The target was a gamma-glutamylcyclotransferase family protein from Salinisphaera shabanensis.

Target sequence: MHQVFVYGTLRPGGRNHHFMATATHLGAYTTPAAFTLLDTGPYPAALDEGKTALVGDVFTVDDDTFAALDRLEDYPVHYTRRKLATDYGDAWVYLWIAAQDPTWPVIDHGDWCRHMREHSDNS

Starting antibody Fv, numbered sequentially along each chain (H: marks heavy-chain residues, L: marks light-chain residues, and target residues have no prefix): VH: EVQLVESGGGLVQPGGSLRLSCAASGFSVSDYWIHWVRQAPGKGLEWVAYIAPGLNFSYYADSVKGRFTISADTSKNTAYLQMNSLRAEDTAVYYCARDPYRPPFGEIYFDYWGQGTLVTVSS VL: DIQMTQSPSSLSASVGDRVTITCRASQSIYNYLAWYQQKPGKAPKLLIYSASSLQSGVPSRFSGSRSGTDFTLTISSLQPEDFATYYCQQDDSVPYTFGQGTKVEIK

All structures and binding effects described here were predicted by computation, and none was measured.

## Trial 1: H:Leu55

The mutation of H:Leu55 to Lys, in CDR-H2, was computed to be strongly unfavorable. The leucine had rested against Ala68, Arg71 and Leu72 on a target helix, whereas the lysine found no lasting partner. Neighboring H:Gly54 also lost its backbone hydrogen bond to Arg71, although H:Pro53 gained one. A positive charge probably suited neither the nonpolar patch nor the arginine. The starting design remained the current lead.

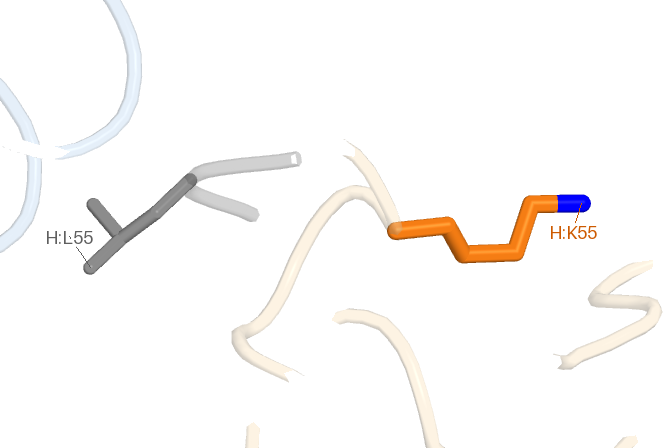
H:Leu55 to Lys is shown with the old binder laid onto the new pose, the old side chain gray and the new one orange, while target residues, blue in other close-ups, are too distant to appear. The close-ups each come from a single predicted structure, whose polar contacts are dashed; the text goes by what most predictions agree on, which may be fewer bonds.

## Trial 2: H:Tyr50 and L:Asp91

Changing H:Tyr50 to Asp and L:Asp91 to Thr was computed to be highly unfavorable. The tyrosine had hydrogen-bonded to His18, and the CDR-L3 aspartate had held the loop residue Arg15 through a salt bridge and a backbone hydrogen bond. Neither replacement kept a steady contact, and the H:Gly106 backbone also released Arg15. The loss at either polar site could have been responsible.

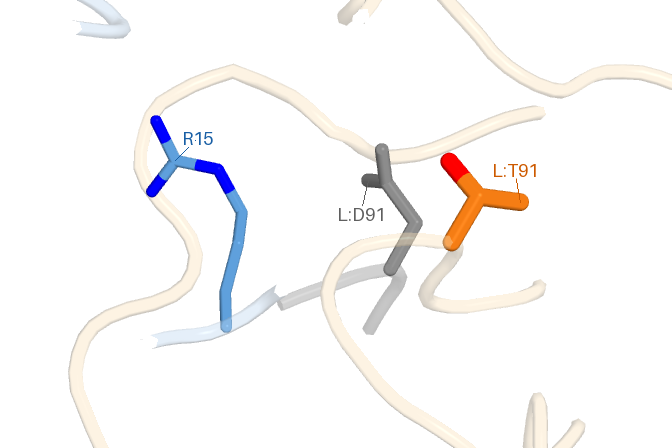
L:Asp91 to Thr is shown beside Arg15.

## Trial 3: Aromatic side chains at H:50 and L:91

H:Tyr50 to Phe with L:Asp91 to Trp was computed to be strongly unfavorable as well. The new rings lay against His18 and Arg15, respectively, but the original residues' hydrogen bonds and salt bridge were gone. L:Tyr30 meanwhile traded Gly41 for His119 and Ser120. Packing apparently did not compensate for the lost polar interactions.

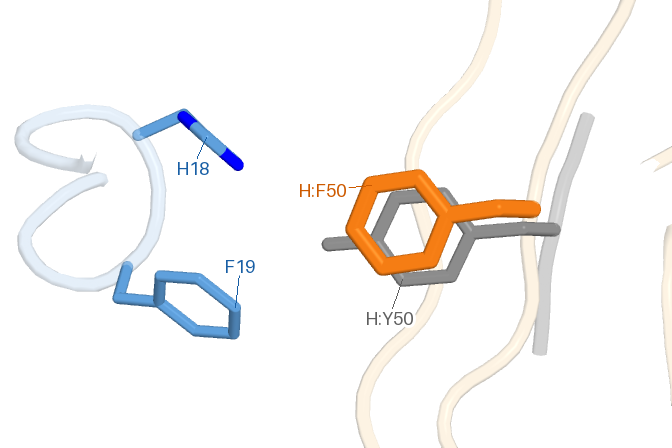
H:Tyr50 to Phe is shown with His18 and Phe19.

## Trial 4: CDR-H3 and L:Tyr32

Four mutations, H:Tyr101 to Phe, H:Phe105 to Leu, H:Gly106 to Thr and L:Tyr32 to Phe, were together computed to be favorable. H:Phe101 still touched Leu72. H:Leu105 retained packing with Asn16 and Leu72 and the backbone hydrogen bond to Leu72, while exchanging Leu10, Tyr43 and Glu73 for Phe19. H:Thr106 kept the backbone bond to Arg15, and its added side chain reached Tyr43.

Lacking a hydroxyl, L:Phe32 lost the hydrogen bond to the Pro42 backbone but still covered Arg15 and Pro42. Elsewhere, L:Asp92 gained a salt bridge with Arg15, and L:Arg66 lost a hydrogen bond to Ser123. A better fit around Arg15 may have helped, but no single mutation could be credited. All four were carried forward in the current lead.

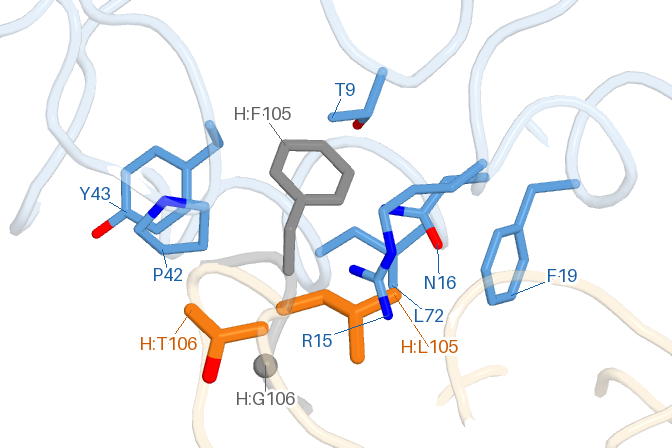
H:Phe105 to Leu and H:Gly106 to Thr are shown among Arg15, Asn16, Phe19, Tyr43 and Leu72.

## Trial 5: H:Phe101 and L:Phe32

The computed effect of H:Phe101 to Ala with L:Phe32 to Arg was very unfavorable. The short alanine no longer reached Leu72. The arginine gave up Pro42 and placed a positive charge beside Arg15, which lost its bonds to both L:Asp91 and L:Asp92. Repulsion plausibly disrupted that network, adding to the lost packing.

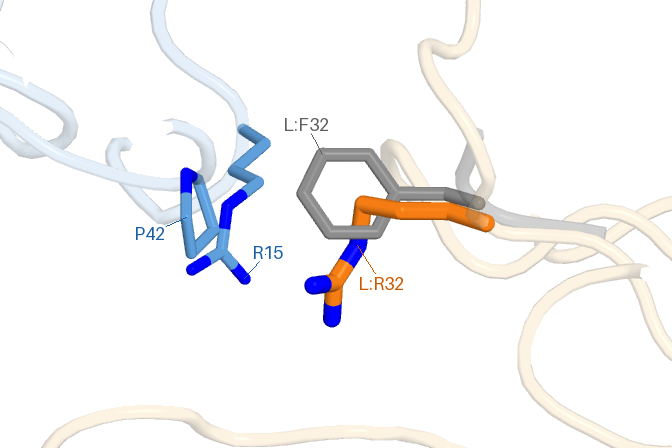
L:Phe32 to Arg is shown with Arg15 and Pro42.

## Trial 6: L:Asp91

On its own, L:Asp91 to Trp was computed to be unfavorable. In the current lead this residue contacted Arg15 through a backbone hydrogen bond, which tryptophan preserved, so the contacts did not explain the result. Removing a negative charge near the arginine was one possible cost.

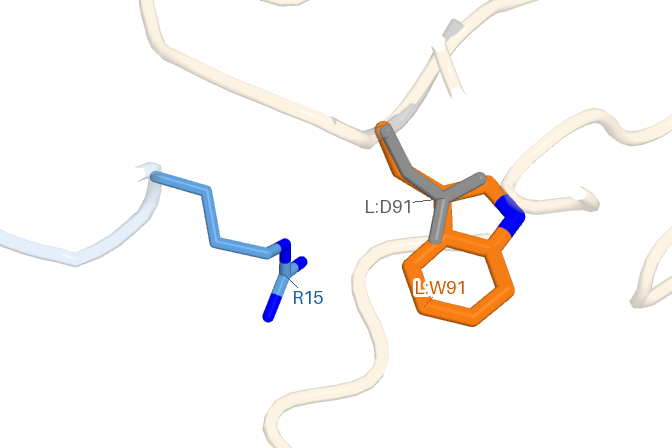
L:Asp91 to Trp is shown next to Arg15.

## Trial 7: CDR-H1, CDR-H2 and CDR-L1

Combining H:Ser30 to Gln, H:Leu55 to Met, H:Tyr59 to Thr and L:Phe32 to Asp was computed to be roughly neutral. Position H:30 had no steady target contact before or after. Methionine, flexible and nonpolar, kept the leucine's helix contacts and added Phe19, while H:Thr59 only grazed His18, where the tyrosine had packed. L:Asp32 replaced ring packing with a salt bridge to Arg15, but L:Asp92 lost its own bonds to that residue. Gains and losses may have cancelled, and none of the mutations was kept.

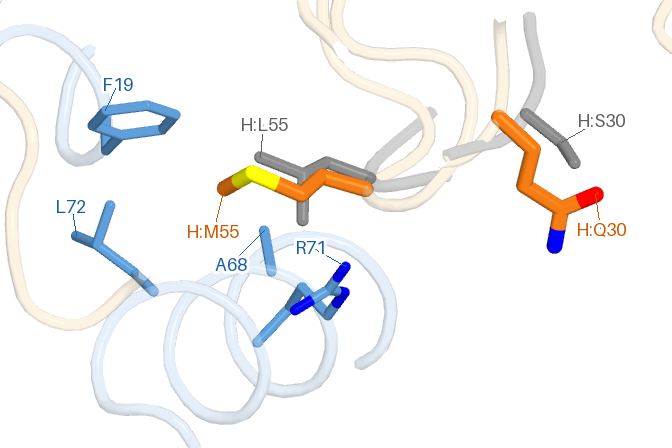
H:Leu55 to Met and H:Ser30 to Gln are shown with Phe19, Ala68, Arg71 and Leu72.

## Trial 8: H:Pro104

Mutating H:Pro104 to Tyr was computed to be unfavorable. The tyrosine retained the proline's contacts with Tyr43, His78 and Tyr79, and even added hydrogen bonds to His78 and the Leu72 backbone. H:Trp33, however, lost contact with Leu72. These changes did not clearly account for the outcome; proline's rigidity may have helped to shape CDR-H3.

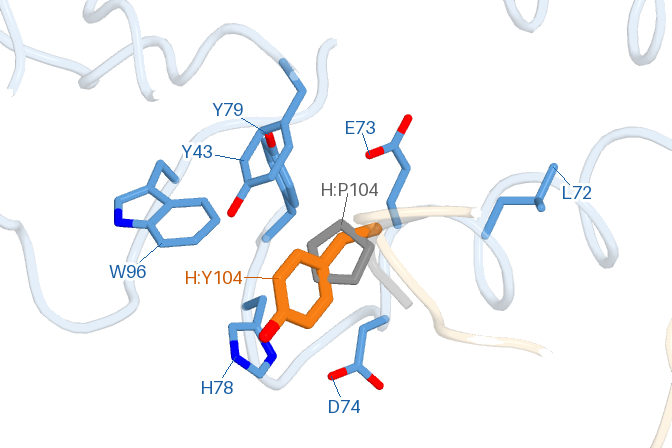
H:Pro104 to Tyr is shown among Tyr43, Leu72, His78 and Tyr79.

## Trial 9: H:Tyr59 and H:Pro103

H:Tyr59 to Ser and H:Pro103 to Asn were jointly computed to be strongly unfavorable. Serine scarcely reached His18, and asparagine abandoned the proline's contacts with Leu72 and Asp74. Leu72 also parted from H:Trp33, H:Leu55 and H:Phe101, suggesting that replacing the two rings with small polar groups had loosened a whole hydrophobic cluster.

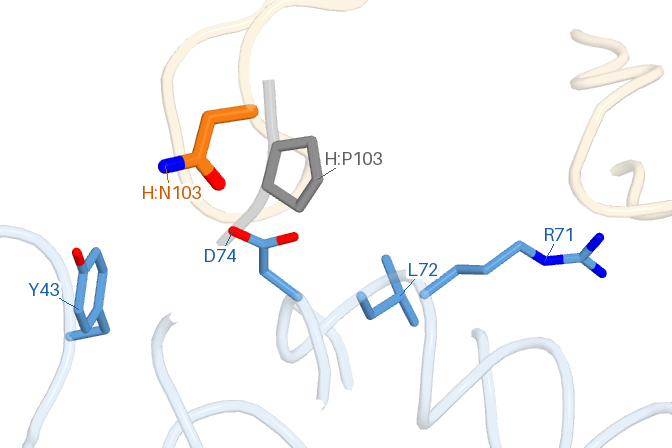
H:Pro103 to Asn is shown with Tyr43, Arg71, Leu72 and Asp74.

## Trial 10: H:Pro104 and L:Asp91

Pairing H:Pro104 to Asp with L:Asp91 to Tyr was computed to be highly unfavorable. The complex could not be modelled reliably, so the new contacts were unknown. The proline had sat against Tyr43, His78 and Tyr79, where burying a carboxylate would probably be costly, and the second mutation removed an acidic neighbor of Arg15.

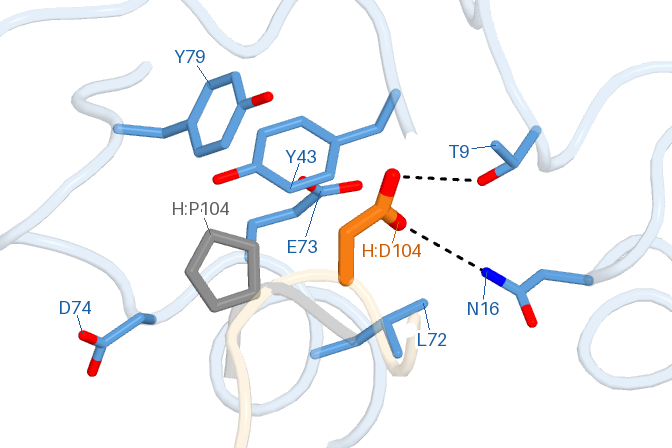
H:Pro104 to Asp is shown with Tyr43, Leu72, Glu73, Asp74 and Tyr79.

## Trial 11: H:Phe101 and L:Asp92

For H:Phe101 to Leu with L:Asp92 to Gly, the computed outcome was very unfavorable. Again no dependable binding geometry emerged. In the current lead, the phenylalanine packed against Leu72, and the aspartate held Arg15 by a backbone hydrogen bond and a salt bridge. Glycine could not supply that bridge, but its share of the penalty was uncertain.

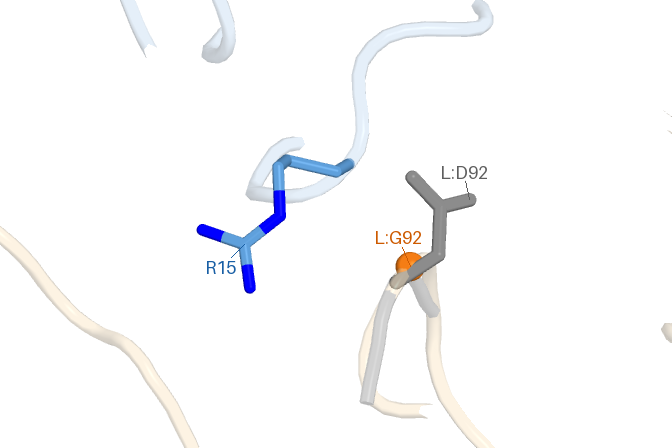
L:Asp92 to Gly is shown with Arg15.

## Trial 12: CDR-H2, CDR-H3 and CDR-L1

The set of H:Leu55 to Gln, H:Pro103 to Leu, H:Leu105 to Phe and L:Tyr30 to Arg was computed to be strongly unfavorable. Each position lost one partner while keeping the rest. H:Gln55 and H:Leu103 both left Leu72, the restored H:Phe105 missed Phe19, and L:Arg30 held Met116 but not Gly41. Thinner coverage of the target's nonpolar surface was a likely cause.

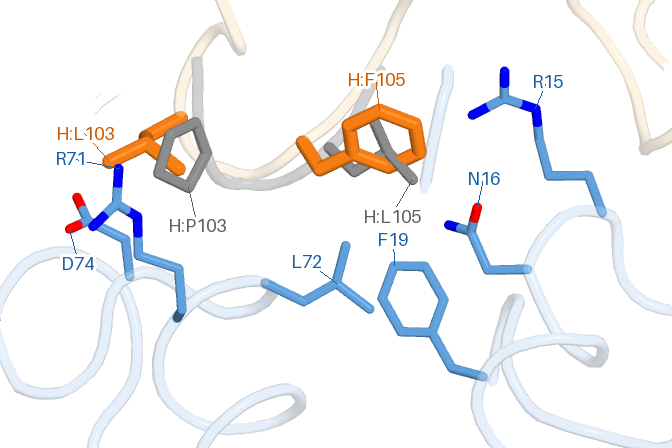
H:Leu105 to Phe and H:Pro103 to Leu are shown with Asn16, Phe19, Leu72 and Asp74.

## Trial 13: H:Gly54

The single mutation H:Gly54 to Asp was computed to be favorable. Glycine had only brushed Arg71 in the current lead, whereas aspartate formed a salt bridge with it. Adjacent H:Leu55 also gained contact with Phe19. The benefit probably came from pairing the arginine's charge without disturbing the hydrophobic packing beside it. H:Asp54 became part of the current lead.

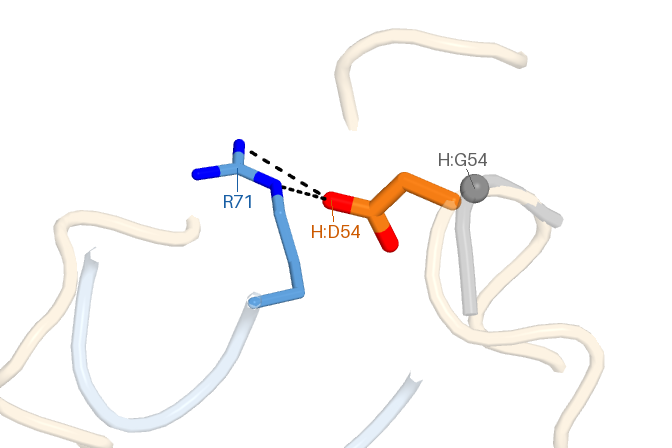
H:Gly54 to Asp is shown beside Arg71.

## Trial 14: Four positions in CDR-H2

Together, H:Tyr50 to Val, H:Asp54 to Asn, H:Leu55 to Ile and H:Tyr59 to Ser were computed to be highly unfavorable. His18 lost the hydrogen bond from H:Tyr50 and the packing from H:Tyr59 and L:Val94. Neutral asparagine could not maintain the Arg71 salt bridge. Isoleucine, as hydrophobic as leucine but branched nearer the backbone, lost Leu72, as did H:Trp33 and H:Phe101. Damage at any of these three sites could have contributed.

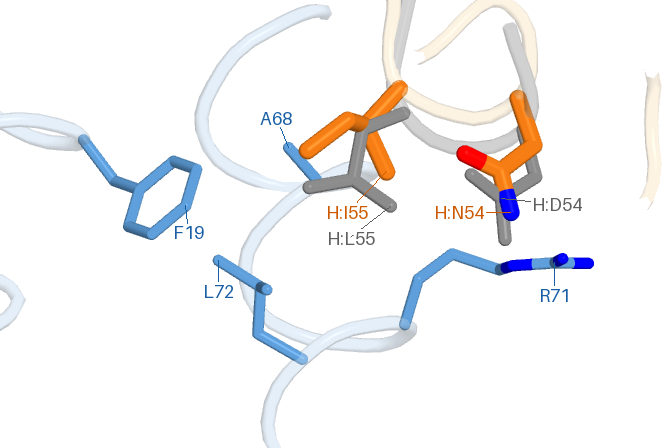
H:Leu55 to Ile and H:Asp54 to Asn are shown with Phe19, Ala68, Arg71 and Leu72.

## Trial 15: CDR-H2 and L:Phe32

A very unfavorable result was computed for H:Asp54 to Glu, H:Leu55 to Phe, H:Asn56 to Ser and L:Phe32 to Val. Glutamate preserved the Arg71 salt bridge, and serine gave up only a marginal contact with Asp64. The bulkier H:Phe55, however, picked up Ala67 while losing Phe19 and Leu72. L:Val32 lost Pro42 and hardly reached Arg15, which also lost its bond to the H:Thr106 backbone. Poorer shape matching at H:55 and L:32 seemed a plausible explanation, though neither was tested separately here.

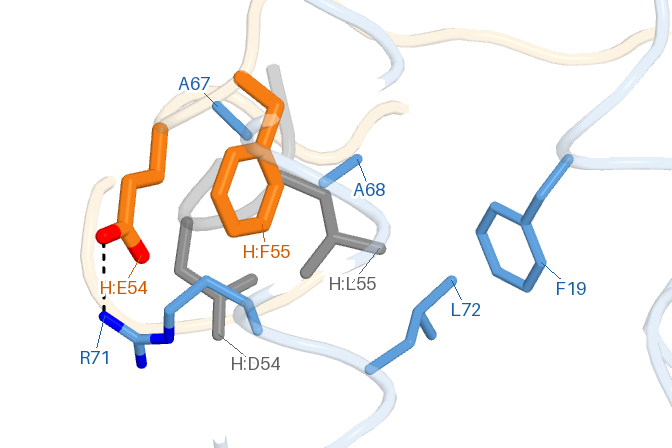
H:Leu55 to Phe and H:Asp54 to Glu are shown with Phe19, Ala67, Ala68, Arg71 and Leu72.

## Trial 16: L:Phe32 and L:Asp92

Changing L:Phe32 to Ile and L:Asp92 to Glu was computed to be strongly unfavorable. Isoleucine touched Arg15 but not Pro42, and the longer glutamate kept the Arg15 salt bridge without the backbone hydrogen bond. H:Thr106 also lost a hydrogen bond to Arg15, and L:Tyr30 left Gly41 and Pro42. Conserving hydrophobicity and charge was apparently insufficient when side-chain shape changed.

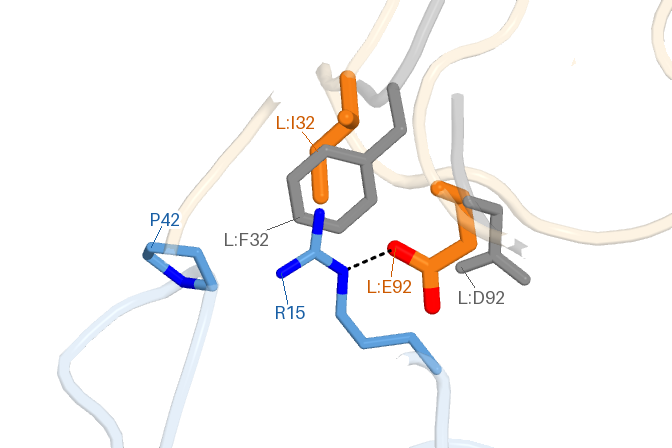
L:Asp92 to Glu and L:Phe32 to Ile are shown with Arg15 and Pro42.

## Trial 17: H:Asp99 and H:Arg102

H:Asp99 to Asn with H:Arg102 to Thr was computed to be favorable. Neither CDR-H3 position made a steady target contact before or after, so direct contacts did not explain the gain. The Arg15 salt bridge passed from L:Asp92 to L:Asp91, hinting at an indirect effect on loop conformation or electrostatics. Both mutations joined the current lead.

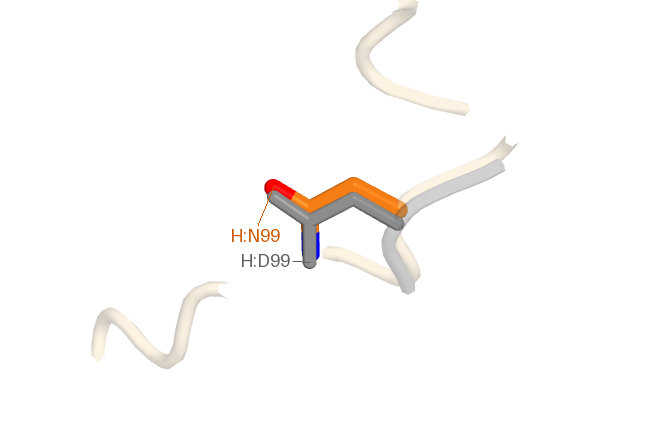
H:Asp99 to Asn is shown with no target residue near enough to be drawn.

## The final design and what the target favored

The design from trial 17 was the best overall, and its predicted binding was far more favorable than that of the start. It carried H:Gly54 to Asp, H:Asp99 to Asn, H:Tyr101 to Phe, H:Arg102 to Thr, H:Phe105 to Leu, H:Gly106 to Thr and L:Tyr32 to Phe, and its interface was modelled with confidence.

Final sequence: VH: EVQLVESGGGLVQPGGSLRLSCAASGFSVSDYWIHWVRQAPGKGLEWVAYIAPDLNFSYYADSVKGRFTISADTSKNTAYLQMNSLRAEDTAVYYCARNPFTPPLTEIYFDYWGQGTLVTVSS VL: DIQMTQSPSSLSASVGDRVTITCRASQSIYNFLAWYQQKPGKAPKLLIYSASSLQSGVPSRFSGSRSGTDFTLTISSLQPEDFATYYCQQDDSVPYTFGQGTKVEIK

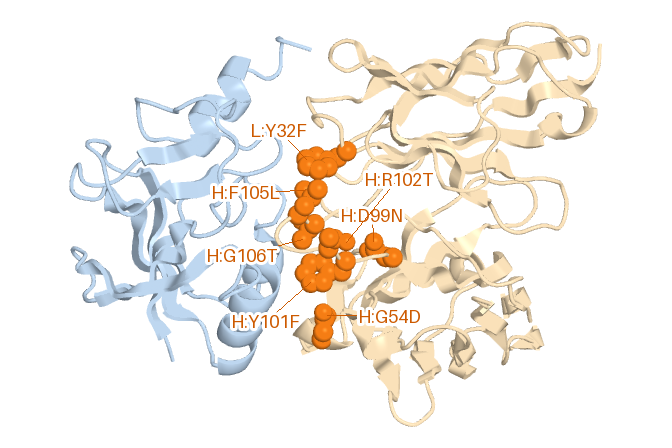
The whole final complex is shown with the target pale blue, the binder pale orange and the side chains that differ from the start as orange spheres.

The predictions favored close nonpolar packing over Phe19 and Leu72, supplied by H:Trp33, H:Leu55, H:Phe57 and H:Phe101. Leucine suited H:55, and methionine was tolerated in combination; every other replacement there lost Leu72. Prolines were preferred at H:103, against Asp74, and at H:104, among Tyr43, Glu73, His78 and Tyr79. Beside them, H:Leu105 ended up against Pro42 and Tyr43.

They also favored acidic partners for two target arginines: H:Asp54 for Arg71, and L:Asp91 and L:Asp92 around Arg15, supported by the H:Thr106 backbone. The aromatic rings of L:Tyr30 and L:Phe32 covered Pro42, the latter also lying against Arg15. His18 was best served by a hydrogen bond from H:Tyr50 and packing from H:Phe57, H:Tyr59 and L:Val94.

Single mutations argued against lysine at H:55, tyrosine at H:104 and tryptophan at L:91. With less certainty about individual positions, the combined mutations argued against placing a positive charge beside Arg15, shrinking the tyrosines around His18, putting valine or isoleucine at L:32, or uncovering Leu72.